The target is a DUF2007 domain-containing protein from Acidobacteriota, a bacterial phylum; the stretch shown may be one domain of a longer chain. The binder is a nanobody, a single antibody domain that reaches its target mainly through three loops: CDR1, CDR2 and CDR3. Residues are numbered sequentially along each chain as shown, not by an antibody scheme.

Target sequence: MRRDPEEFGEEELELFYIAGRLQEAKKIEAILDGQGIDYAIQVEHYRAGVIFASVRAGAFFYALPAEAARSRETLKRLGYKVQEPLP

Starting binder sequence: QVQLQESGGGLVQPGGSLRLSCAASGRSGITLAMGWFRQAPGKGREFVASIYVYFGTTDYTDSVKGRFTISRDNAKNTMYLQMNNLKPEDTATYYCARSSTASSLRRPEDYNHWGQGTQVTVSS

Backbone model:
């Protein structure tokens, strides 16, 4: 279920997916809700890599580490390109 | 509550090197970026360097480019500032900072958690 970041208390959240479009974000929300996963979404304007001159908007999906791992696993099976854990 | 603690400051001769560390404890929320600022007596906090956690994109103020390198060890939840070829004008209190939102990352108001500072003095 979608939560505000502060509802996760003092624990650090992991990024596991970035949706570049609203309809994509809604599909991800539906999948996560169907899996009973608690997650947060934060819309960011960012520069990915060395993409010159382009500031992109994206919906950043966060969860606690265990649920981020579950989310990545589920989304990969469905053919989505997830954000892997930081090394 | 996130707490940031800088270490590694000290007295060094011109041309010398120091490595600053910023350890985070009491994890909270989202970390999108981290940065280093410095403040000389009687002046405002000046942007030094920033790192975007997930993409590794870095930014530096012009006066430190080629001399300073920001990095992060995610396993240790620690950010570093490697400072080489230090100059007297680098003398300041250095602060680490953390942001939970995207922005330019060059302004102090772009950051919502701050460390206590570590003194760097570059003198003959």
């Amino acid at each position: 279920m979608r939560r505000d970041p502060e509802e996760f208390g003092e624990e650090e959240l992991e990024l596991f997916y970035i949706a570049g479009r609203l309809q994509e974000a809604k599909k991800i929300e539906a999948i996560l809700d169907g899996q009973g996963i608690d997650y947060a979404i934060q819309v960011e304007h960012y520069r990915a890599g060395v993409i010159f001159a382009s500031v992109r908007a994206g919906a950043f999906f966060y969860a606690l580490p265990a649920e981020a791992a579950r989310s990545r696993e589920t989304l990969k099976r469905l053919g989505y390109k997830v954000q892997e854990p930081l090394p | 509550q996130v707490q940031l603690q800088e270490s590694g400051g000290g007295l060094v001769q011109p041309g010398g090197s120091l490595r600053l560390s910023c350890a985070a404890s009491g994890r909270s929320g989202i970390t999108l970026a981290m940065g280093w600022f410095r403040q000389a007596p009687g002046k405002g906090r000046e942007f030094v360097a920033s790192i975007y956690v997930y993409f590794g994109t870095t930014d530096y103020t012009d006066s430190v480019k080629g001399r300073f390198t920001i990095s992060r060890d995610n396993a240790k939840n620690t950010m570093y500032l490697q400072m080489n070829n230090l100059k007297p004008e680098d003398t300041a209190t250095y602060y680490c900072a953390r942001s939970s939102t995207a922005s330019s990352l060059r302004r102090p108001e772009d950051y919502n958690h701050w460390g206590q500072g570590t003194q760097v003095t570059v003198s003959s």

The site on the target has two characters. One is acidic: E10, E11 and E12 in a loop, with E44 on a strand. The other is greasy: L13, L15, F60, Y62 and L86, with I18 and Y46 nearby.

In the starting design, CDR1 lies along the acidic loop. The binder's S28 and G29 pair backbone to backbone with the target's E10, E11 and L13, while I30 and L32 supply greasy contacts. In CDR2, Y54 and F55 cover L15, L86, I18, Y46 and F60. In CDR3, the backbones of S100 and A102 hydrogen bond to Q42 and E44.

All structures here are modelled, and every stated effect on binding comes from a computed interface score, not from an experiment. Each variant is compared with the running best, which changes only when a variant beats it.

**Variant 1: F55R**

Does the F55R variant represent an improvement in binding to the target? No, a predicted regression. F55 sits in CDR2 and packs against the target's I18, Y46 and F60. The model finds no dependable placement for R55. Arginine is charged, so in this setting it probably makes a poor stand-in for an aromatic ring on a greasy patch. The starting design remains the running best.

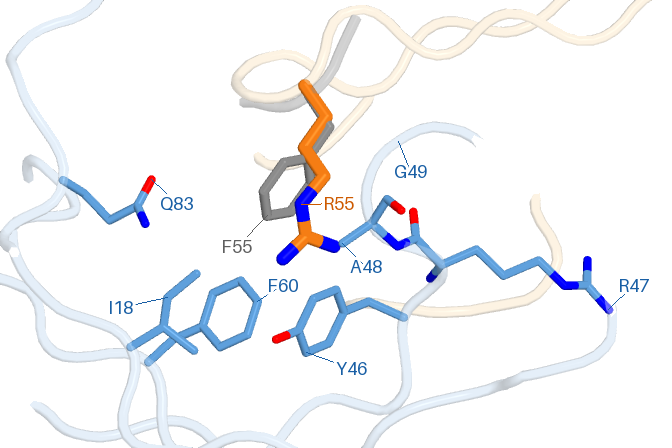
The F55R mutation laid onto the earlier design's pose, with the old side chain in gray, the new one in orange and target residues including I18, Y46, R47 and F60 in blue. Throughout, dashed lines are the polar contacts of just the one model drawn; the text counts only contacts that most of the models share.

**Variant 2: A102L**

How does A102L look for binding? Poor; binding is predicted to deteriorate. A102, in CDR3, hydrogen bonds to the target's E44 through its backbone and also rests against that residue. With leucine there, neither contact is confidently modelled. The bulkier side chain may disturb a close fit that alanine allows. The running best is unchanged.

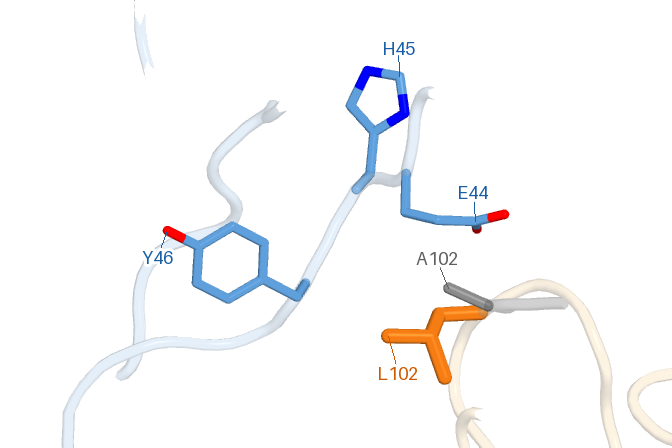
The A102L mutation near the target's E44, H45 and Y46.

**Variant 3: Y54E**

True or false: relative to the running best, Y54E would favor binding to the target. False; it is predicted to disfavor binding. Y54, in CDR2, does two jobs: its side chain hydrogen bonds to the backbone of the target's L15, and it packs on L15 and L86. E54 has no settled position in the model. Glutamate is polar enough to hydrogen bond but has no aromatic ring, so the greasy contact is the likelier loss. The starting design still stands.

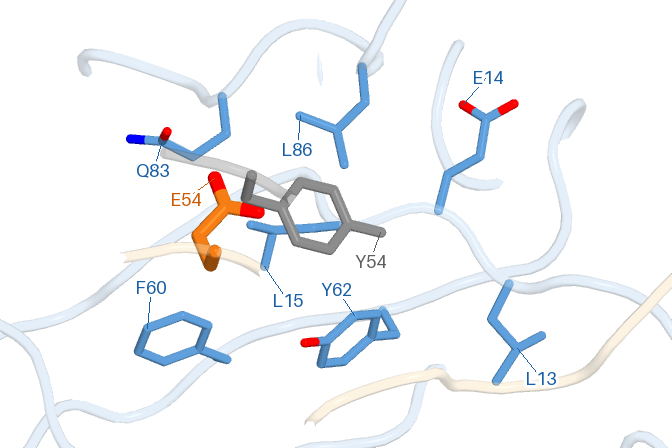
The Y54E mutation near target residues including L13, L15, F60 and L86.

**Variant 4: F55R with A102L**

Does binding survive F55R and A102L together intact? No, it is predicted to weaken. The pair removes F55 from I18, Y46 and F60, and alanine from its place beside E44. Neither new side chain is placed with confidence. Each mutation also scored worse alone in this same design, and combining them does not rescue either. Neither is carried forward.

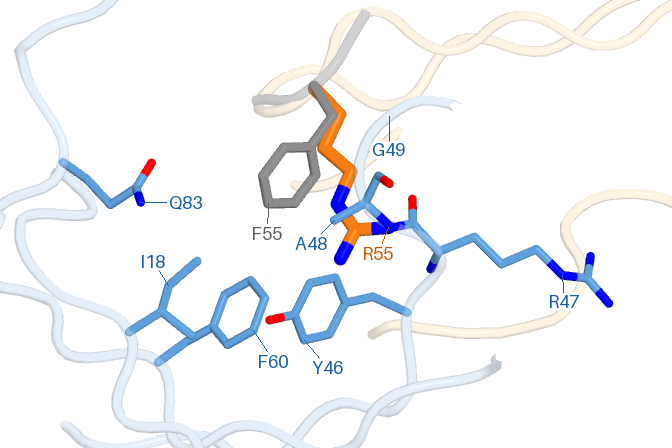
The F55R mutation from this pair laid onto the earlier design's pose, near target residues including I18, Y46, R47 and F60.

**Variant 5: F55V**

Where does the F55V variant land relative to the running best? Below it, by prediction. Valine keeps position 55 greasy, yet the contacts F55 made with I18, Y46 and F60 are not confidently replaced. Valine is smaller and has no ring, so it probably covers less of this patch. The starting design is kept once more.

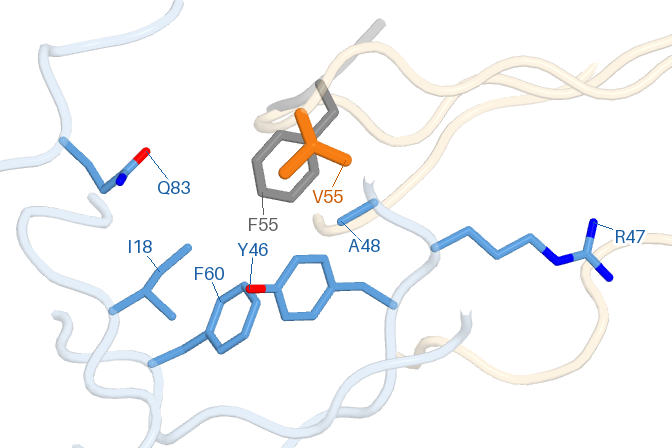
The F55V mutation near target residues including I18, Y46 and F60.

**Variant 6: Y52E with A102L**

True or false: Y52E and A102L together would cost the binder some of its binding to the target. False; the pair is predicted to gain binding. Y52, in CDR2, makes only slight contact with the target's Y46, and E52 makes none that is steady. At 102, the contacts with E44 give way to leucine packing on F60, a sensible match of greasy with aromatic.

Elsewhere, Y54 exchanges L86 for E84 and P85, while I30 loses P5 and T31 loses its hydrogen bond to E12. A102L scored worse alone, and Y52E has not been tried alone, so the gain belongs to the pair. Both mutations are carried forward in a new running best.

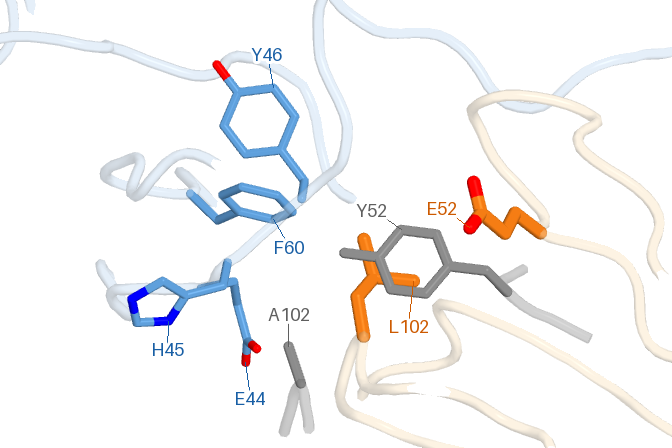
The Y52E and A102L mutations near the target's E44, H45, Y46 and F60.

**Variant 7: G29W**

Does the G29W variant represent an improvement in binding to the target? No, a large predicted regression. G29, in CDR1, pairs through its backbone with the target's E10 and L13. That pairing is no longer confidently modelled with W29. Glycine has no side chain, whereas tryptophan has the largest of all, so crowding is a reasonable suspicion. The mutation is dropped.

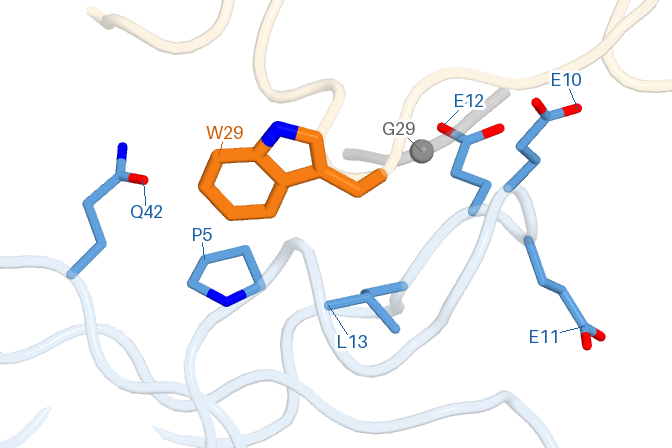
The G29W mutation near target residues including E10, E11, E12 and L13.

**Variant 8: L32Y**

How does L32Y look for binding? Very poor; a large loss is predicted. L32, in CDR1, packs on the target's E44 and F60. Y32 gets no reliable placement. Tyrosine is larger and more polar than leucine, and either difference could spoil the fit. The running best keeps L32.

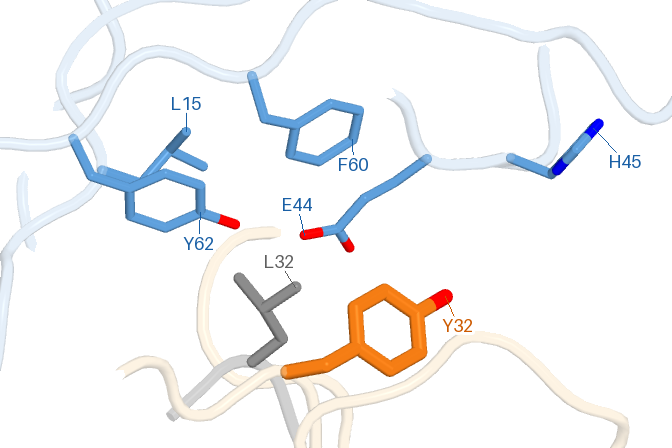
The L32Y mutation near target residues including L15, E44, F60 and Y62.

**Variant 9: Y54F**

True or false: relative to the running best, Y54F would favor binding to the target. False; it is predicted to disfavor binding strongly. This mutation removes just the hydroxyl. Y54 hydrogen bonds to the backbone of L15 and packs on L15, E84 and P85; F54 keeps the ring but cannot make that side-chain hydrogen bond. The ring alone therefore seems not to be enough here. Y54 stays.

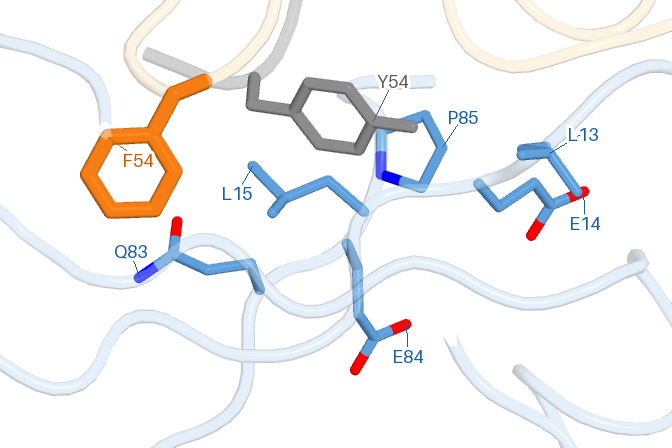
The Y54F mutation laid onto the earlier design's pose, near target residues including L15, E84 and P85.

**Variant 10: I30Y**

Does binding survive I30Y intact? No, it is predicted to weaken greatly. I30, in CDR1, packs on the target's L13 and Y62, and no trustworthy contact replaces this once tyrosine is present. An aromatic ring might seem welcome beside Y62, but tyrosine is bulkier than isoleucine and may not fit. The running best is unchanged.

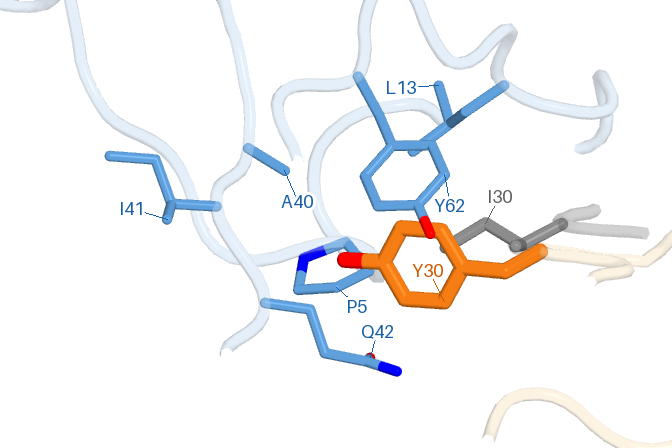
The I30Y mutation near target residues including L13, Q42 and Y62.

**Variant 11: Y54P**

Where does the Y54P variant land relative to the running best? Far below it, by prediction. Proline can neither hydrogen bond through its side chain to the backbone of L15 nor offer an aromatic surface to L15, E84 and P85. Losing both roles at once probably explains the drop. Tyrosine is retained.

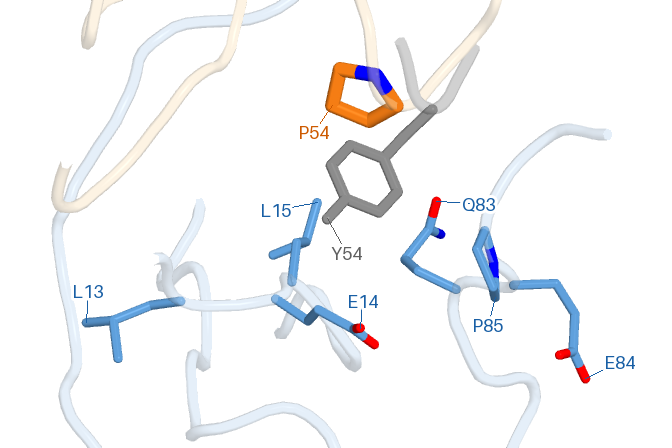
The Y54P mutation near target residues including L13, L15, E84 and P85.

**Variant 12: S100D**

True or false: S100D would cost the binder some of its binding to the target. False; it is predicted to gain binding. Position 100, in CDR3, makes only slight contact with the target's E44 before and after. Aspartate and glutamate are both negative, so direct attraction is an unlikely cause.

The neighboring T101 gains a hydrogen bond to E44, but Q1 and R27 lose contacts with E10. These contacts don't settle why the score rises. S100D joins Y52E and A102L in the running best.

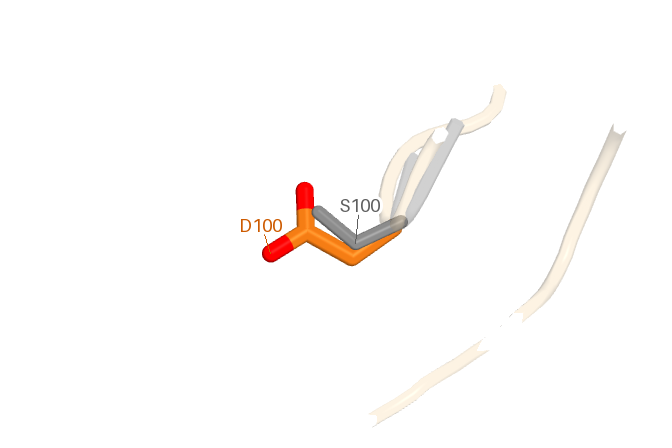
The S100D mutation, with no target residue close enough to be drawn.

**Variant 13: T101V**

Does the T101V variant represent an improvement in binding to the target? No, a predicted regression. T101, in CDR3, hydrogen bonds to the target's E44; V101 has no steady contact, and L32 also stops packing on E44. Valine is close to threonine in size but lacks its hydroxyl, so the lost hydrogen bond is a plausible reason. T101 is kept.

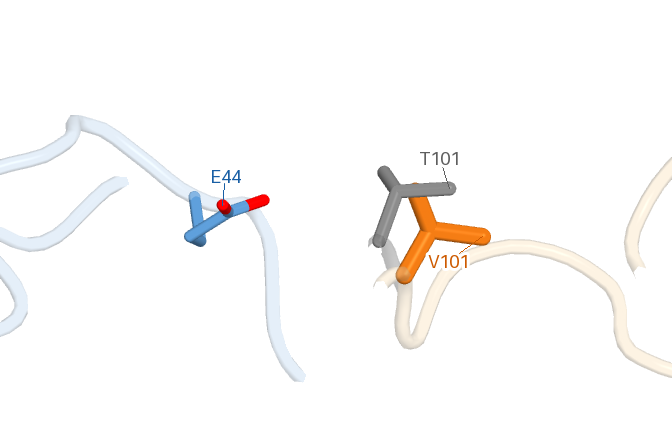
The T101V mutation near the target's E44.

**Variant 14: R27Y with V53F**

How do R27Y and V53F look together for binding? Very poor; a large loss is predicted. R27, in CDR1, lies lightly against the target's E10 and E11, while V53, in CDR2, pairs backbone to backbone with L86. Neither replacement is confidently placed. Giving up a positive charge beside acidic residues may hurt, but the pair cannot show which mutation matters more. Both are dropped.

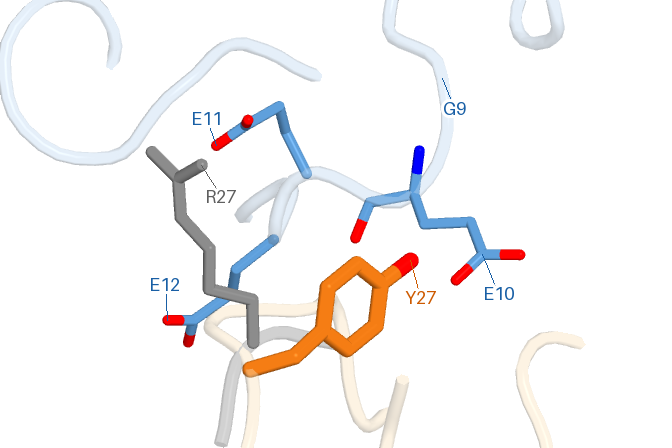
The R27Y mutation from this pair laid onto the earlier design's pose, near the target's G9, E10, E11 and E12.

**Variant 15: F55R on the current running best**

True or false: relative to the running best, F55R would favor binding to the target. True, and by a large predicted margin. Here F55 packs on I18 and Y46, no longer on F60. R55 instead hydrogen bonds through its side chain to the backbone of the target's R47, something phenylalanine's side chain cannot do, and V53 gains packing on P85.

The same mutation scored worse in the starting design, and worse again alongside A102L. The background now also holds Y52E and S100D, so context evidently matters, though no variant isolates which part. F55R is carried forward.

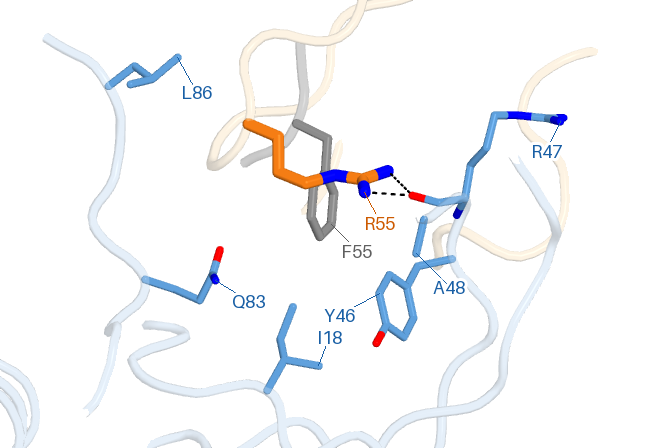
The F55R mutation near target residues including I18, Y46, R47 and L86.

**Variant 16: D59N**

Does binding survive D59N intact? Yes, intact, by prediction. D59, in CDR2, has no steady contact with the target, and neither does N59. The hydrogen bond from T101 to E44 does drop out of the model, yet the score hardly moves, so that bond may matter less in this background. With no gain, the running best keeps D59.

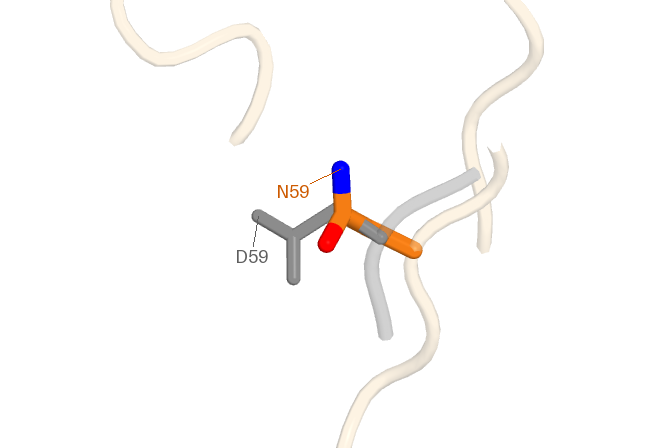
The D59N mutation, with no target residue close enough to be drawn.

**Variant 17: Y54N with T101D**

Where does the variant with Y54N and T101D land relative to the running best? Far below it, by prediction. Y54 hydrogen bonds to the backbone of L15 and packs on L15, Q83, E84 and P85; T101 hydrogen bonds to E44. Neither new side chain has a confident placement. Asparagine lacks the ring, and aspartate brings a negative charge toward E44, so either could contribute. Neither mutation is kept.

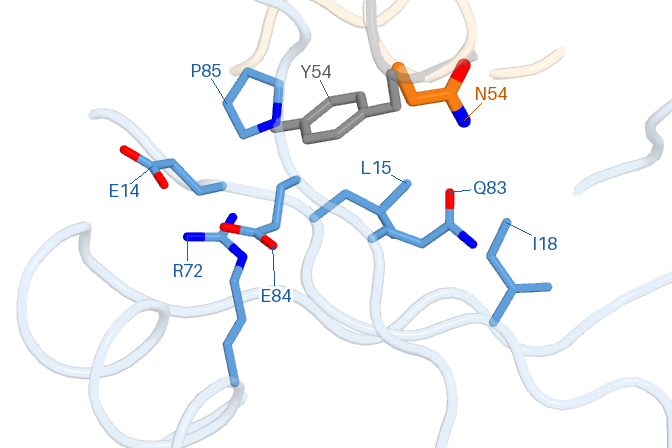
The Y54N mutation from this pair laid onto the earlier design's pose, near target residues including L15, Q83, E84 and P85.

**Variant 18: R55K with L102V**

True or false: R55K and L102V together would cost the binder some of its binding to the target. True, a large loss is predicted. R55 hydrogen bonds to the backbone of R47, and L102 packs on F60; neither contact is confidently retained. Both mutations look conservative, keeping the charge at 55 and the greasiness at 102. Valine's smaller size may cost contact with F60, but the two effects cannot be separated. R55 and L102 stay.

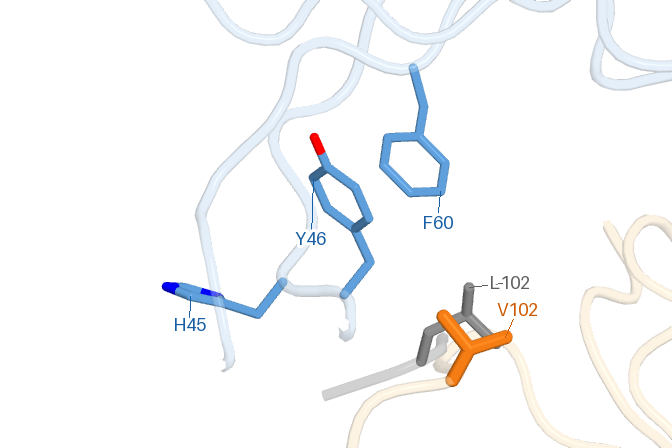
The L102V mutation from this pair near the target's H45, Y46 and F60.

**Variant 19: S28G**

Does the S28G variant represent an improvement in binding to the target? No, a predicted regression. The side chain of S28, in CDR1, hydrogen bonds to the backbone of the target's E10. Glycine has no side chain to do this, and G28 pairs with E10 through its backbone instead. That exchange seems not to compensate fully. The running best keeps S28.

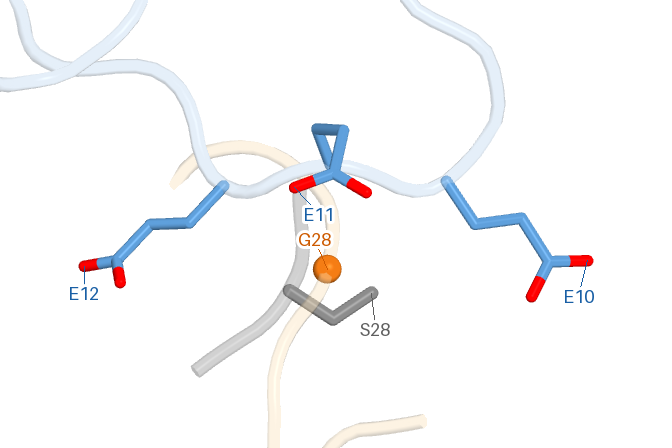
The S28G mutation near the target's E10, E11 and E12.

**What this target wants from a binder**

The overall best is the design that carries Y52E, A102L, S100D and F55R, predicted to bind far better than the start.

Final binder sequence: QVQLQESGGGLVQPGGSLRLSCAASGRSGITLAMGWFRQAPGKGREFVASIEVYRGTTDYTDSVKGRFTISRDNAKNTMYLQMNNLKPEDTATYYCARSDTLSSLRRPEDYNHWGQGTQVTVSS

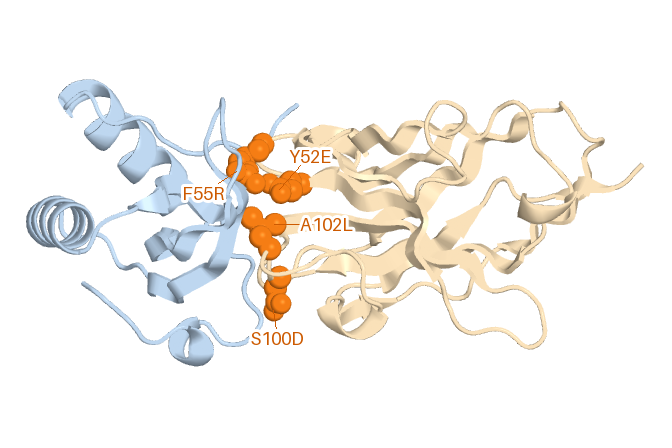
The whole final complex, with the target in pale blue, the binder in pale orange and the side chains that differ from the start as orange spheres.

The predictions favor a tyrosine at 54 above all. Glutamate, phenylalanine and proline each score worse there, as does asparagine when paired with T101D. The position seems to need both a ring against L15 and P85 and a hydroxyl for the hydrogen bond to L15's backbone.

In CDR1, they favor compact residues that follow the target's edge from E10 to L13: serine at 28, glycine at 29, isoleucine at 30 and leucine at 32. Large aromatics at 29, 30 or 32 are best avoided. Arginine at 27 makes a salt bridge with E12 in the final model, which suits an acidic loop, although its replacement was tested only together with V53F.

Around F60, leucine at 102 is favored in the final background, but it scored worse in the starting one. Arginine at 55 likewise helps only in the later background, where it reaches the backbone of R47. Both positions are best judged in combination with their surroundings. Threonine at 101 is a reasonable partner for E44, though its hydrogen bond does not always track the score. The benefit of aspartate at 100 remains unexplained, and that of glutamate at 52 is known only alongside A102L.